User: What surface of the target, an HTH domain-containing protein from Enterococcus, does this nanobody cover?

Target: MNQRQQSLIYQLSENNNYITTKKLAEHFHVSERTIHSDLNTIETWLRDKHLPLMFERKKGTGILLNGLPHEREQLKRALNEETQTEMDKKQLRQLLIFHLLVAKDGFSLEELSEKLYVGKRTIRKELTELQSFFEYHHLQLVSKTKLGTFLKGDEQEKKTVAC

Starting nanobody: QVQLVETGGGLVQTGGSLRLSCKASGRKFRIFAIGWFRQAPGKERDFVAKIDWVSGATTYADSVKGRFTISRDNASNMVYLLMNNLKPEDTAVYYCAAATSLNFDPGNPGDYDYWGQGTQVTVSS

Predicted complex (target, then binder):
Amino acid sequence: MNQRQQSLIYQLSENNNYITTKKLAEHFHVSERTIHSDLNTIETWLRDKHLPLMFERKKGTGILLNGLPHEREQLKRALNEETQTEMDKKQLRQLLIFHLLVAKDGFSLEELSEKLYVGKRTIRKELTELQSFFEYHHLQLVSKTKLGTFLKGDEQEKKTVAC
Amino acid sequence: QVQLVETGGGLVQTGGSLRLSCKASGRKFRIFAIGWFRQAPGKERDFVAKIDWVSGATTYADSVKGRFTISRDNASNMVYLLMNNLKPEDTAVYYCAAATSLNFDPGNPGDYDYWGQGTQVTVSS
């Protein structure tokens, strides 16, 4: 899903009343046809995530996202995971590289999670993906239990990845 | 949820320019719009400008139209307020704020759910 579609499903999840596609189109500055296409993409995403929420469409009244309160919370959790892994990946990668280059003692996953407002699992996944990038630059990503993660290698190669 | 941090405040002479920055972090999918407000000593918070997070649509207070420009950088999750032709009456603490509902009044501070700490802008004669 793109940013508009993520915002759209979030706004509908917070709304307990019908809202027209015309009003949604006005709020998002797109055509009603674009809103209809977005809703179709969202319905596919809901099915793929096994979320039991469904759009109820009432002509002349608008659209409502039907779901129990706990199902709406499951949706928000799934959306948070989607946006963290897709939307923040480039920024998280850059922040991780920056912190690894400037810290002499490294950072624990707990410290990075608190500082960056990102789950430890997501940080671990990104560090694993960064390992091949660092190896290409002749740098070693070293993780020590309870002491943290740091870069080992030549200072010239560290300057290369800083750019 | 959503954290907002302002930077770029300072002292500037009348007729000068300044650019404020607002960095959004946390659950950014909750953000529908970012607004800038300002508060002079002893006064209420006044609306300055807003930008919709996704669409980029802008609204300005009449007092700043033509002098201030709000913009957004999608890649960095930054919102900027470029302030040109600054006047002593622009002196205030400037706040960025996030509205999370599409049913918000841009000019009403009460419709914004998250606020930054503020940055001081001082315009000298």

Advisor: It covers a mostly helical surface. The binder's CDR1 loop lies across the target's Y10, F28 and the stretch around N80, CDR2 reaches Q3, R4 and H29, and CDR3 sits by Q11 and H27. Numbering is sequential along each chain, with no antibody scheme. All structures and binding changes here come from a model's assessment of each variant's interface, so they are computed rather than measured.

User: Does the binder gain or lose affinity with L to V at position 102?

Advisor: It loses predicted affinity, so the starting design remains the current lead. L102, in CDR3, rests against the target's Q11, I19 and H27, with backbone hydrogen bonds to Q11 and H27. The valine variant cannot be placed reliably, perhaps because the shorter side chain fills too little of this patch.

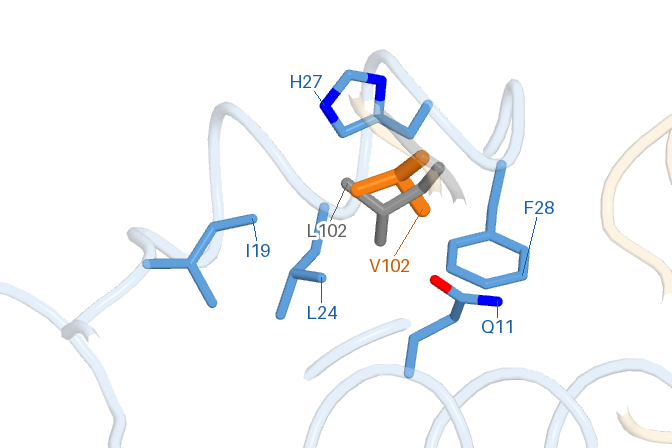
L to V at position 102 near the target's Q11, I19 and H27, with the old side chain gray, the new one orange and target residues blue. These views use one predicted model apiece and draw its polar contacts as dashes; the text counts only contacts that most of the models share.

User: What does R to F at position 30 do to the strength of the complex?

Advisor: It greatly weakens the modelled complex. R30, in CDR1, lies against the target's Y10 and hydrogen bonds to it. With phenylalanine, no dependable binding arrangement emerges, which suggests that a nonpolar ring cannot replace that polar contact.

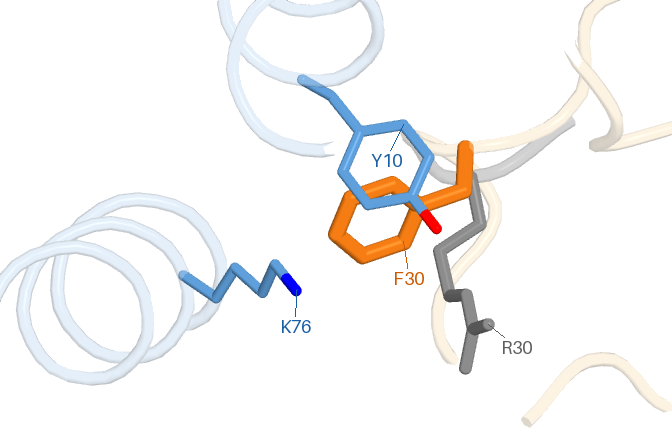
R to F at position 30, overlaid on the earlier pose beside the target's Y10 and K76.

User: Does L to F at position 102 make a stronger binder?

Advisor: Yes, it is predicted to be stronger, and it becomes the current lead. F102 gives up the backbone hydrogen bond to the target's H27, but keeps leucine's other contacts and also reaches L24 and F28. The ring probably fills this largely hydrophobic patch more completely.

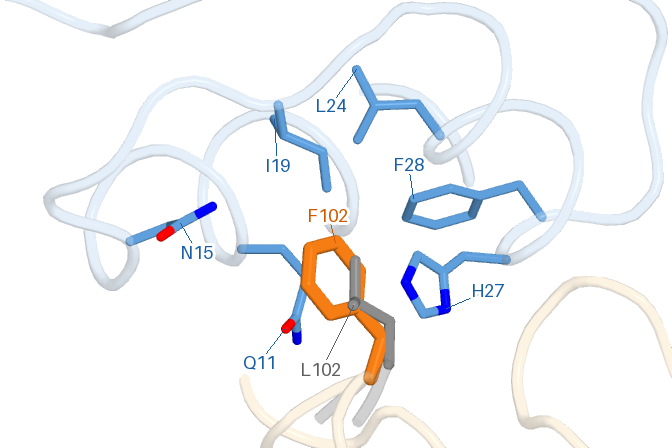
L to F at position 102 among the target's Q11, I19, L24, H27 and F28.

User: Is affinity gained or lost with F to W at position 102?

Advisor: Predicted affinity is lost, so F102 stays. Tryptophan retains phenylalanine's contacts and adds the target's N15. Meanwhile, the target's Q3 loses touch with the binder's V54 and gains a hydrogen bond from its R72. The bulkier ring may disturb the overall fit, though the contacts alone don't settle it.

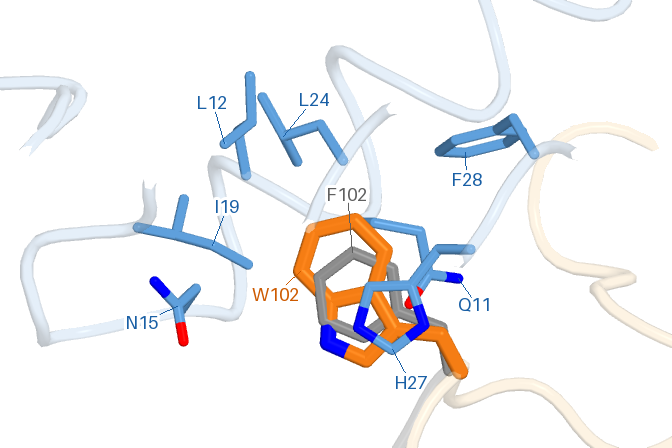
F to W at position 102 among the target's Q11, N15, I19, L24, H27 and F28.

User: How does R to I at position 30 affect the complex's strength?

Advisor: It weakens it sharply in the prediction. The binder no longer has a convincing placement. Like phenylalanine, isoleucine has no side chain group able to hydrogen bond to the target's Y10, so hydrophobic bulk seems insufficient here.

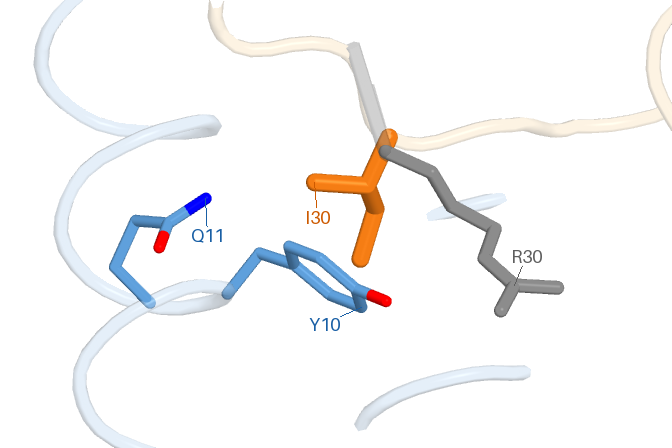
R to I at position 30, overlaid on the earlier pose near the target's Y10 and Q11.

User: Is the variant with S to E at position 55 a stronger binder than the current lead?

Advisor: No, it is expected to be weaker. S55, in CDR2, touches the target's H29. Glutamate keeps that contact, reaches F28 and forms a salt bridge with R4, while the binder's D52 gains a hydrogen bond to H29. These gains don't explain the result, although stripping water from a charged group may cost more than they repay.

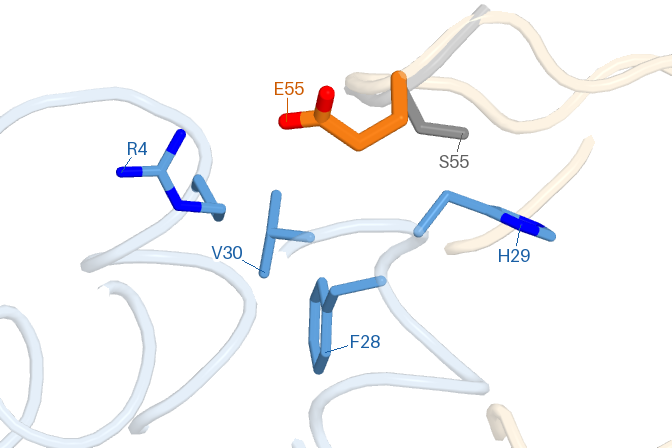
S to E at position 55 with the target's R4, F28 and H29.

User: Does F to L at position 32 raise or lower affinity?

Advisor: It lowers computed affinity by a wide margin. F32, in CDR1, nestles against the target's H27 and F28, whereas the leucine variant finds no trustworthy fit. Those aromatic neighbours may need a flat ring as their partner.

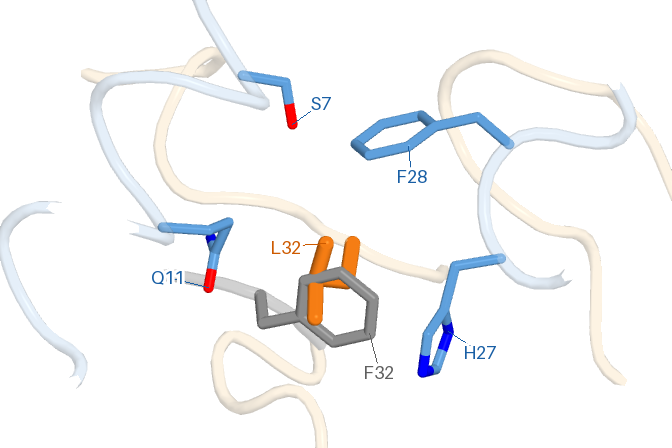
F to L at position 32 near the target's Q11, H27 and F28.

User: What happens to the complex's strength with D to S at position 52?

Advisor: Its predicted strength falls steeply. D52, in CDR2, only grazes the target's H27 and H29, yet serine leaves the binder's position uncertain. Such light contact doesn't account for the loss, so aspartate may help shape the loop.

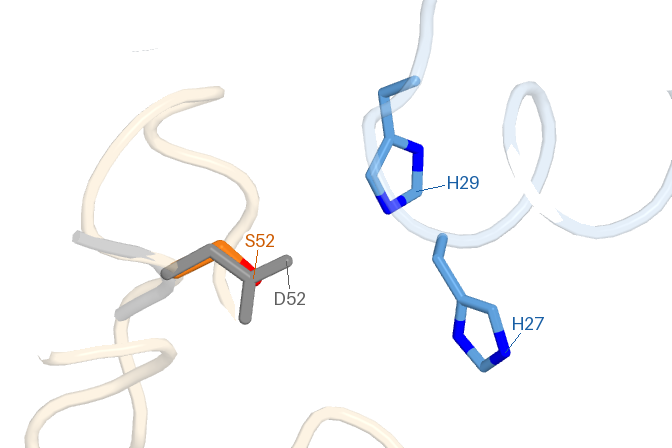
D to S at position 52, overlaid on the earlier pose by the target's H27 and H29.

User: Does G to I at position 26 give a stronger binder?

Advisor: No, the prediction is far weaker binding. G26, in CDR1, has no lasting contact with the target, and the variant has no reliable placement. The effect may be indirect, since glycine allows backbone shapes that branched isoleucine resists.

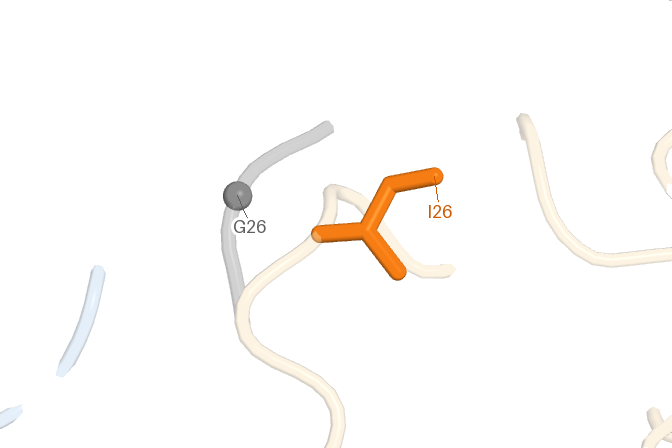
G to I at position 26, overlaid on the earlier pose, with no target residue close enough to draw.

User: Does the binder gain or lose affinity with F to M at position 32?

Advisor: It loses a great deal of predicted affinity. The ring that meets the target's H27 and F28 is gone, and no clear binding arrangement remains. Methionine and leucine are both hydrophobic, so their trials together point to a need for aromatic shape.

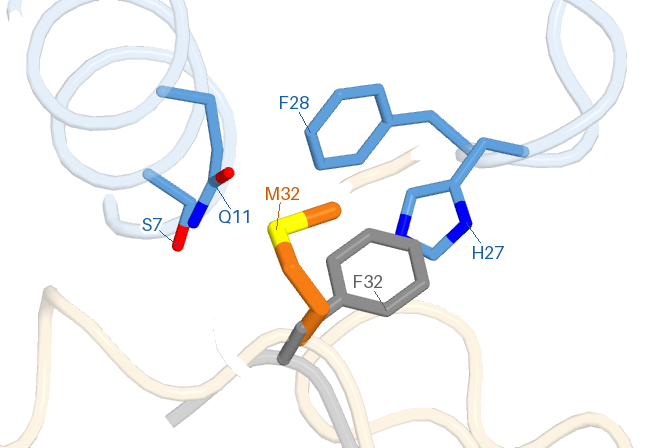
F to M at position 32 near the target's Q11, H27 and F28.

User: What does D to P at position 52 do to the complex?

Advisor: It severely weakens the modelled complex. Aspartate's glancing contact with the target's H27 and H29 gives way to an unresolved placement. Proline removes the charge and restricts the backbone, either of which could unsettle CDR2.

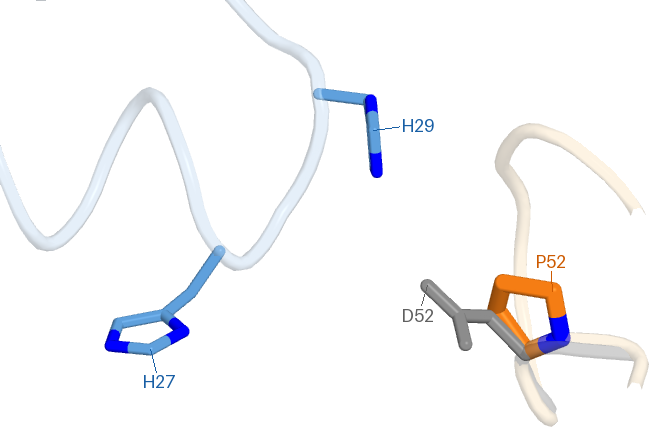
D to P at position 52, overlaid on the earlier pose by the target's H27 and H29.

User: Is binding stronger with D to Y at position 52?

Advisor: No, it is computed to be weaker. Tyrosine leans on the target's H29, and new hydrogen bonds join the binder's S55 to H29 and its R72 to Q3. Even so, it trails aspartate, as serine and proline do, consistent with a role for D52 beyond direct contact.

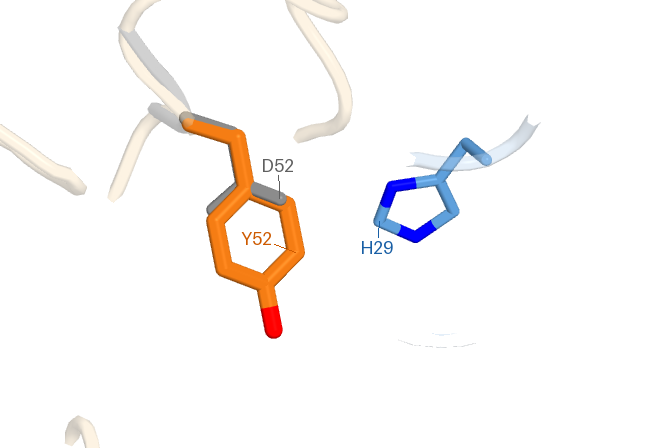
D to Y at position 52 beside the target's H29, with the old binder overlaid on the new pose.

User: Does affinity rise or fall with F to I at position 102?

Advisor: Predicted affinity falls. Isoleucine keeps the backbone hydrogen bond to the target's Q11 and still touches Q11 and H27, but loses I19, L24 and F28. This supports the idea that reaching those hydrophobic residues matters.

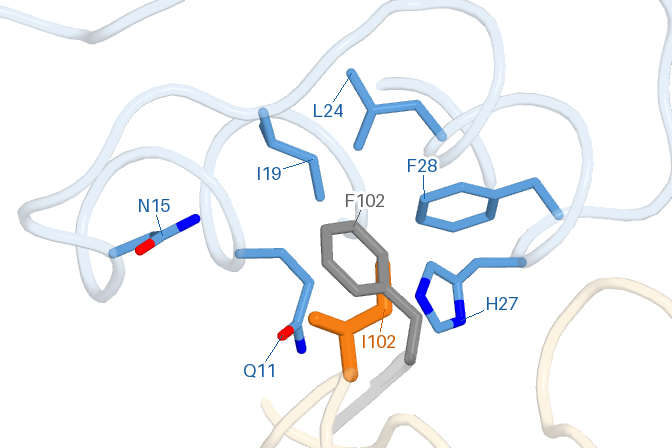
F to I at position 102 among the target's Q11, I19, L24, H27 and F28.

User: How does R to L at position 27 change the strength of the complex?

Advisor: It strengthens the modelled complex, and L27 joins F102 in the current lead. R27, in CDR1, only brushes the target's N80, while leucine settles against N80 and Y117 as the binder shifts. A compact nonpolar side chain plausibly suits the tyrosine ring, though the shift may also contribute.

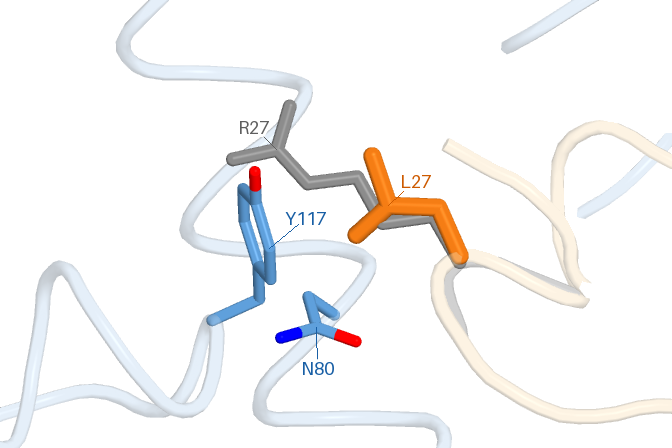
R to L at position 27 by the target's N80 and Y117, with the old binder overlaid on the new pose.

User: Does F to Y at position 102 bind more strongly than this lead?

Advisor: No, it is predicted to bind far more weakly. F102 sits among the target's Q11, I19, L24, H27 and F28, but the tyrosine variant cannot be positioned with confidence. Its added hydroxyl may lack both room and a polar partner there.

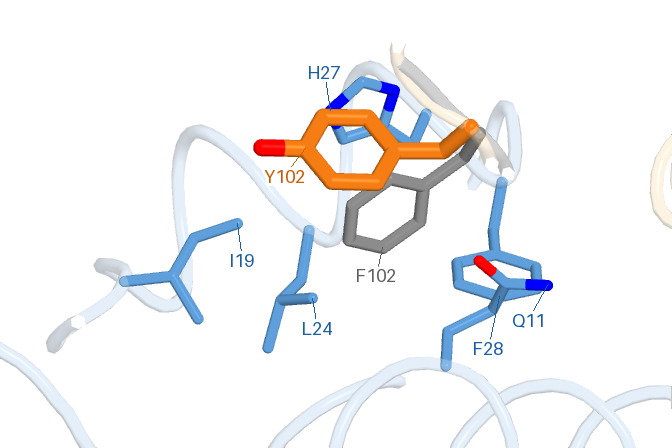
F to Y at position 102, overlaid on the earlier pose among the target's Q11, I19, L24, H27 and F28.

User: Is affinity gained or lost with K to M at position 28?

Advisor: Neither, as predicted affinity is about the same, and the current lead keeps K28. This CDR1 lysine forms a salt bridge with the target's D88, while methionine makes no consistent contact. The binder shifts, with its L27 leaving the target's Y117 and its F32 leaving Q11. The salt bridge appears dispensable, as surface ones often are.

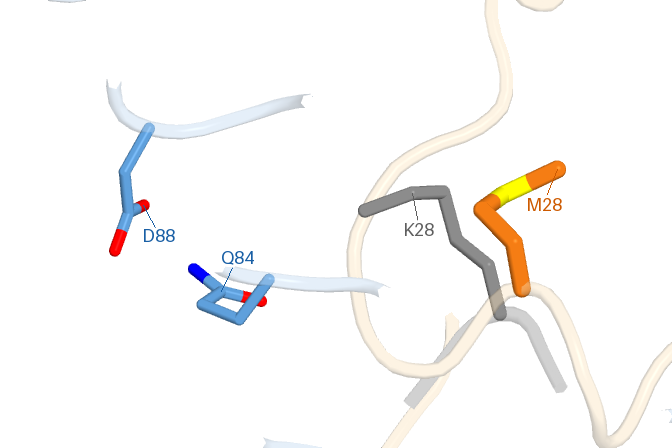
K to M at position 28 near the target's Q84 and D88.

User: What does F to G at position 29 do to binding strength?

Advisor: It greatly reduces the computed strength. F29, in CDR1, lies against the target's Y10, K76, L79 and N80, whereas glycine merely skims T83. The binder moves, losing its L27 contact with Y117 and the hydrogen bonds from its R30 to Y10 and its N74 to Q3. The ring probably anchors this side of the interface.

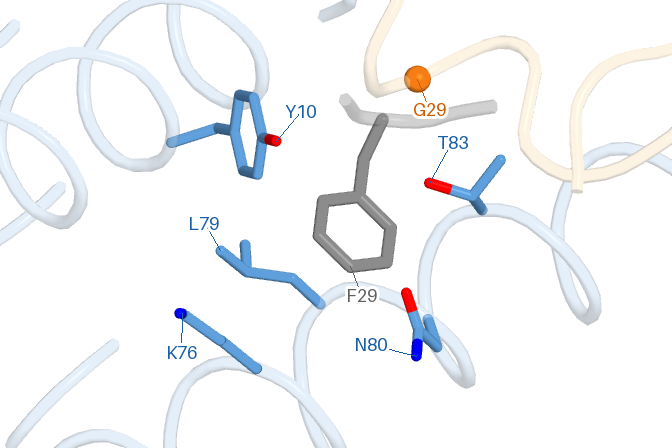
F to G at position 29 with the target's Y10, K76, L79, N80 and T83.

User: Is the binder stronger with N to K at position 103?

Advisor: No, it is expected to be weaker, so N103 stays. This CDR3 asparagine scarcely meets the target's H27. Lysine hydrogen bonds to the target's N15, but the binder shifts and its framework residue N74 loses the hydrogen bond to Q3. The new bond may not compensate for that rearrangement.

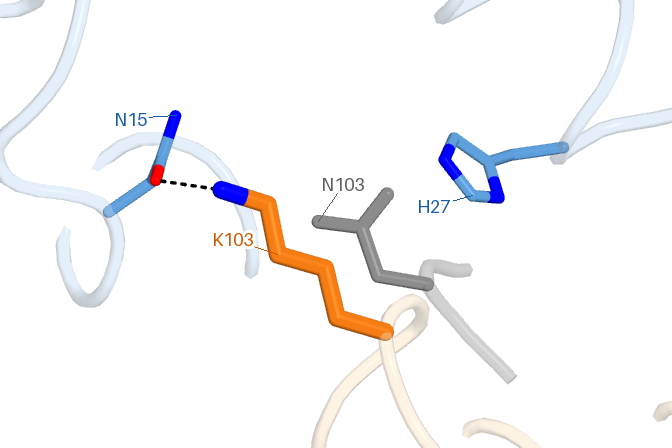
N to K at position 103 near the target's N15 and H27.

User: Which design comes out best overall?

Advisor: The best carries two mutations, L to F at position 102 and R to L at position 27. Its predicted binding is far better than the starting design's, although confidence in the modelled interface is moderate.

Final nanobody: QVQLVETGGGLVQTGGSLRLSCKASGLKFRIFAIGWFRQAPGKERDFVAKIDWVSGATTYADSVKGRFTISRDNASNMVYLLMNNLKPEDTAVYYCAAATSFNFDPGNPGDYDYWGQGTQVTVSS

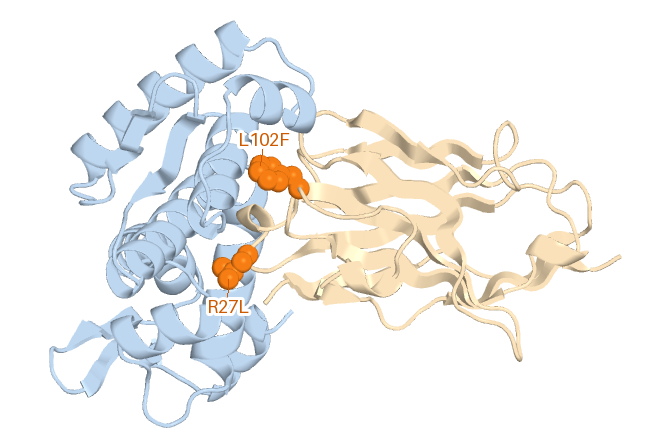
The whole final complex, with the target pale blue, the binder pale orange and the changed side chains, L27 and F102, as orange spheres.

User: What does this target want from a binder?

Advisor: The predictions favor well-fitted aromatic rings at the main contact patches. The binder's F102 covers the target's I19, L24, H27 and F28 while making a backbone hydrogen bond to Q11, and it fares better than aliphatic, larger or hydroxyl-bearing alternatives. In CDR1, they favor F29 against the target's Y10 and L79, and F32 against its F28.

Around those rings, they favor a hydrogen-bonding arginine at binder position 30 for the target's Y10, and leucine over arginine at position 27 for N80 and Y117. Binder position 28 accepts either lysine or methionine.

They argue against replacing the binder's G26 or D52 just because these hardly meet the target, since both may support loop shape. They also disfavor glutamate at binder position 55 and lysine at 103, where an added charge makes a new polar contact yet predicted binding weakens.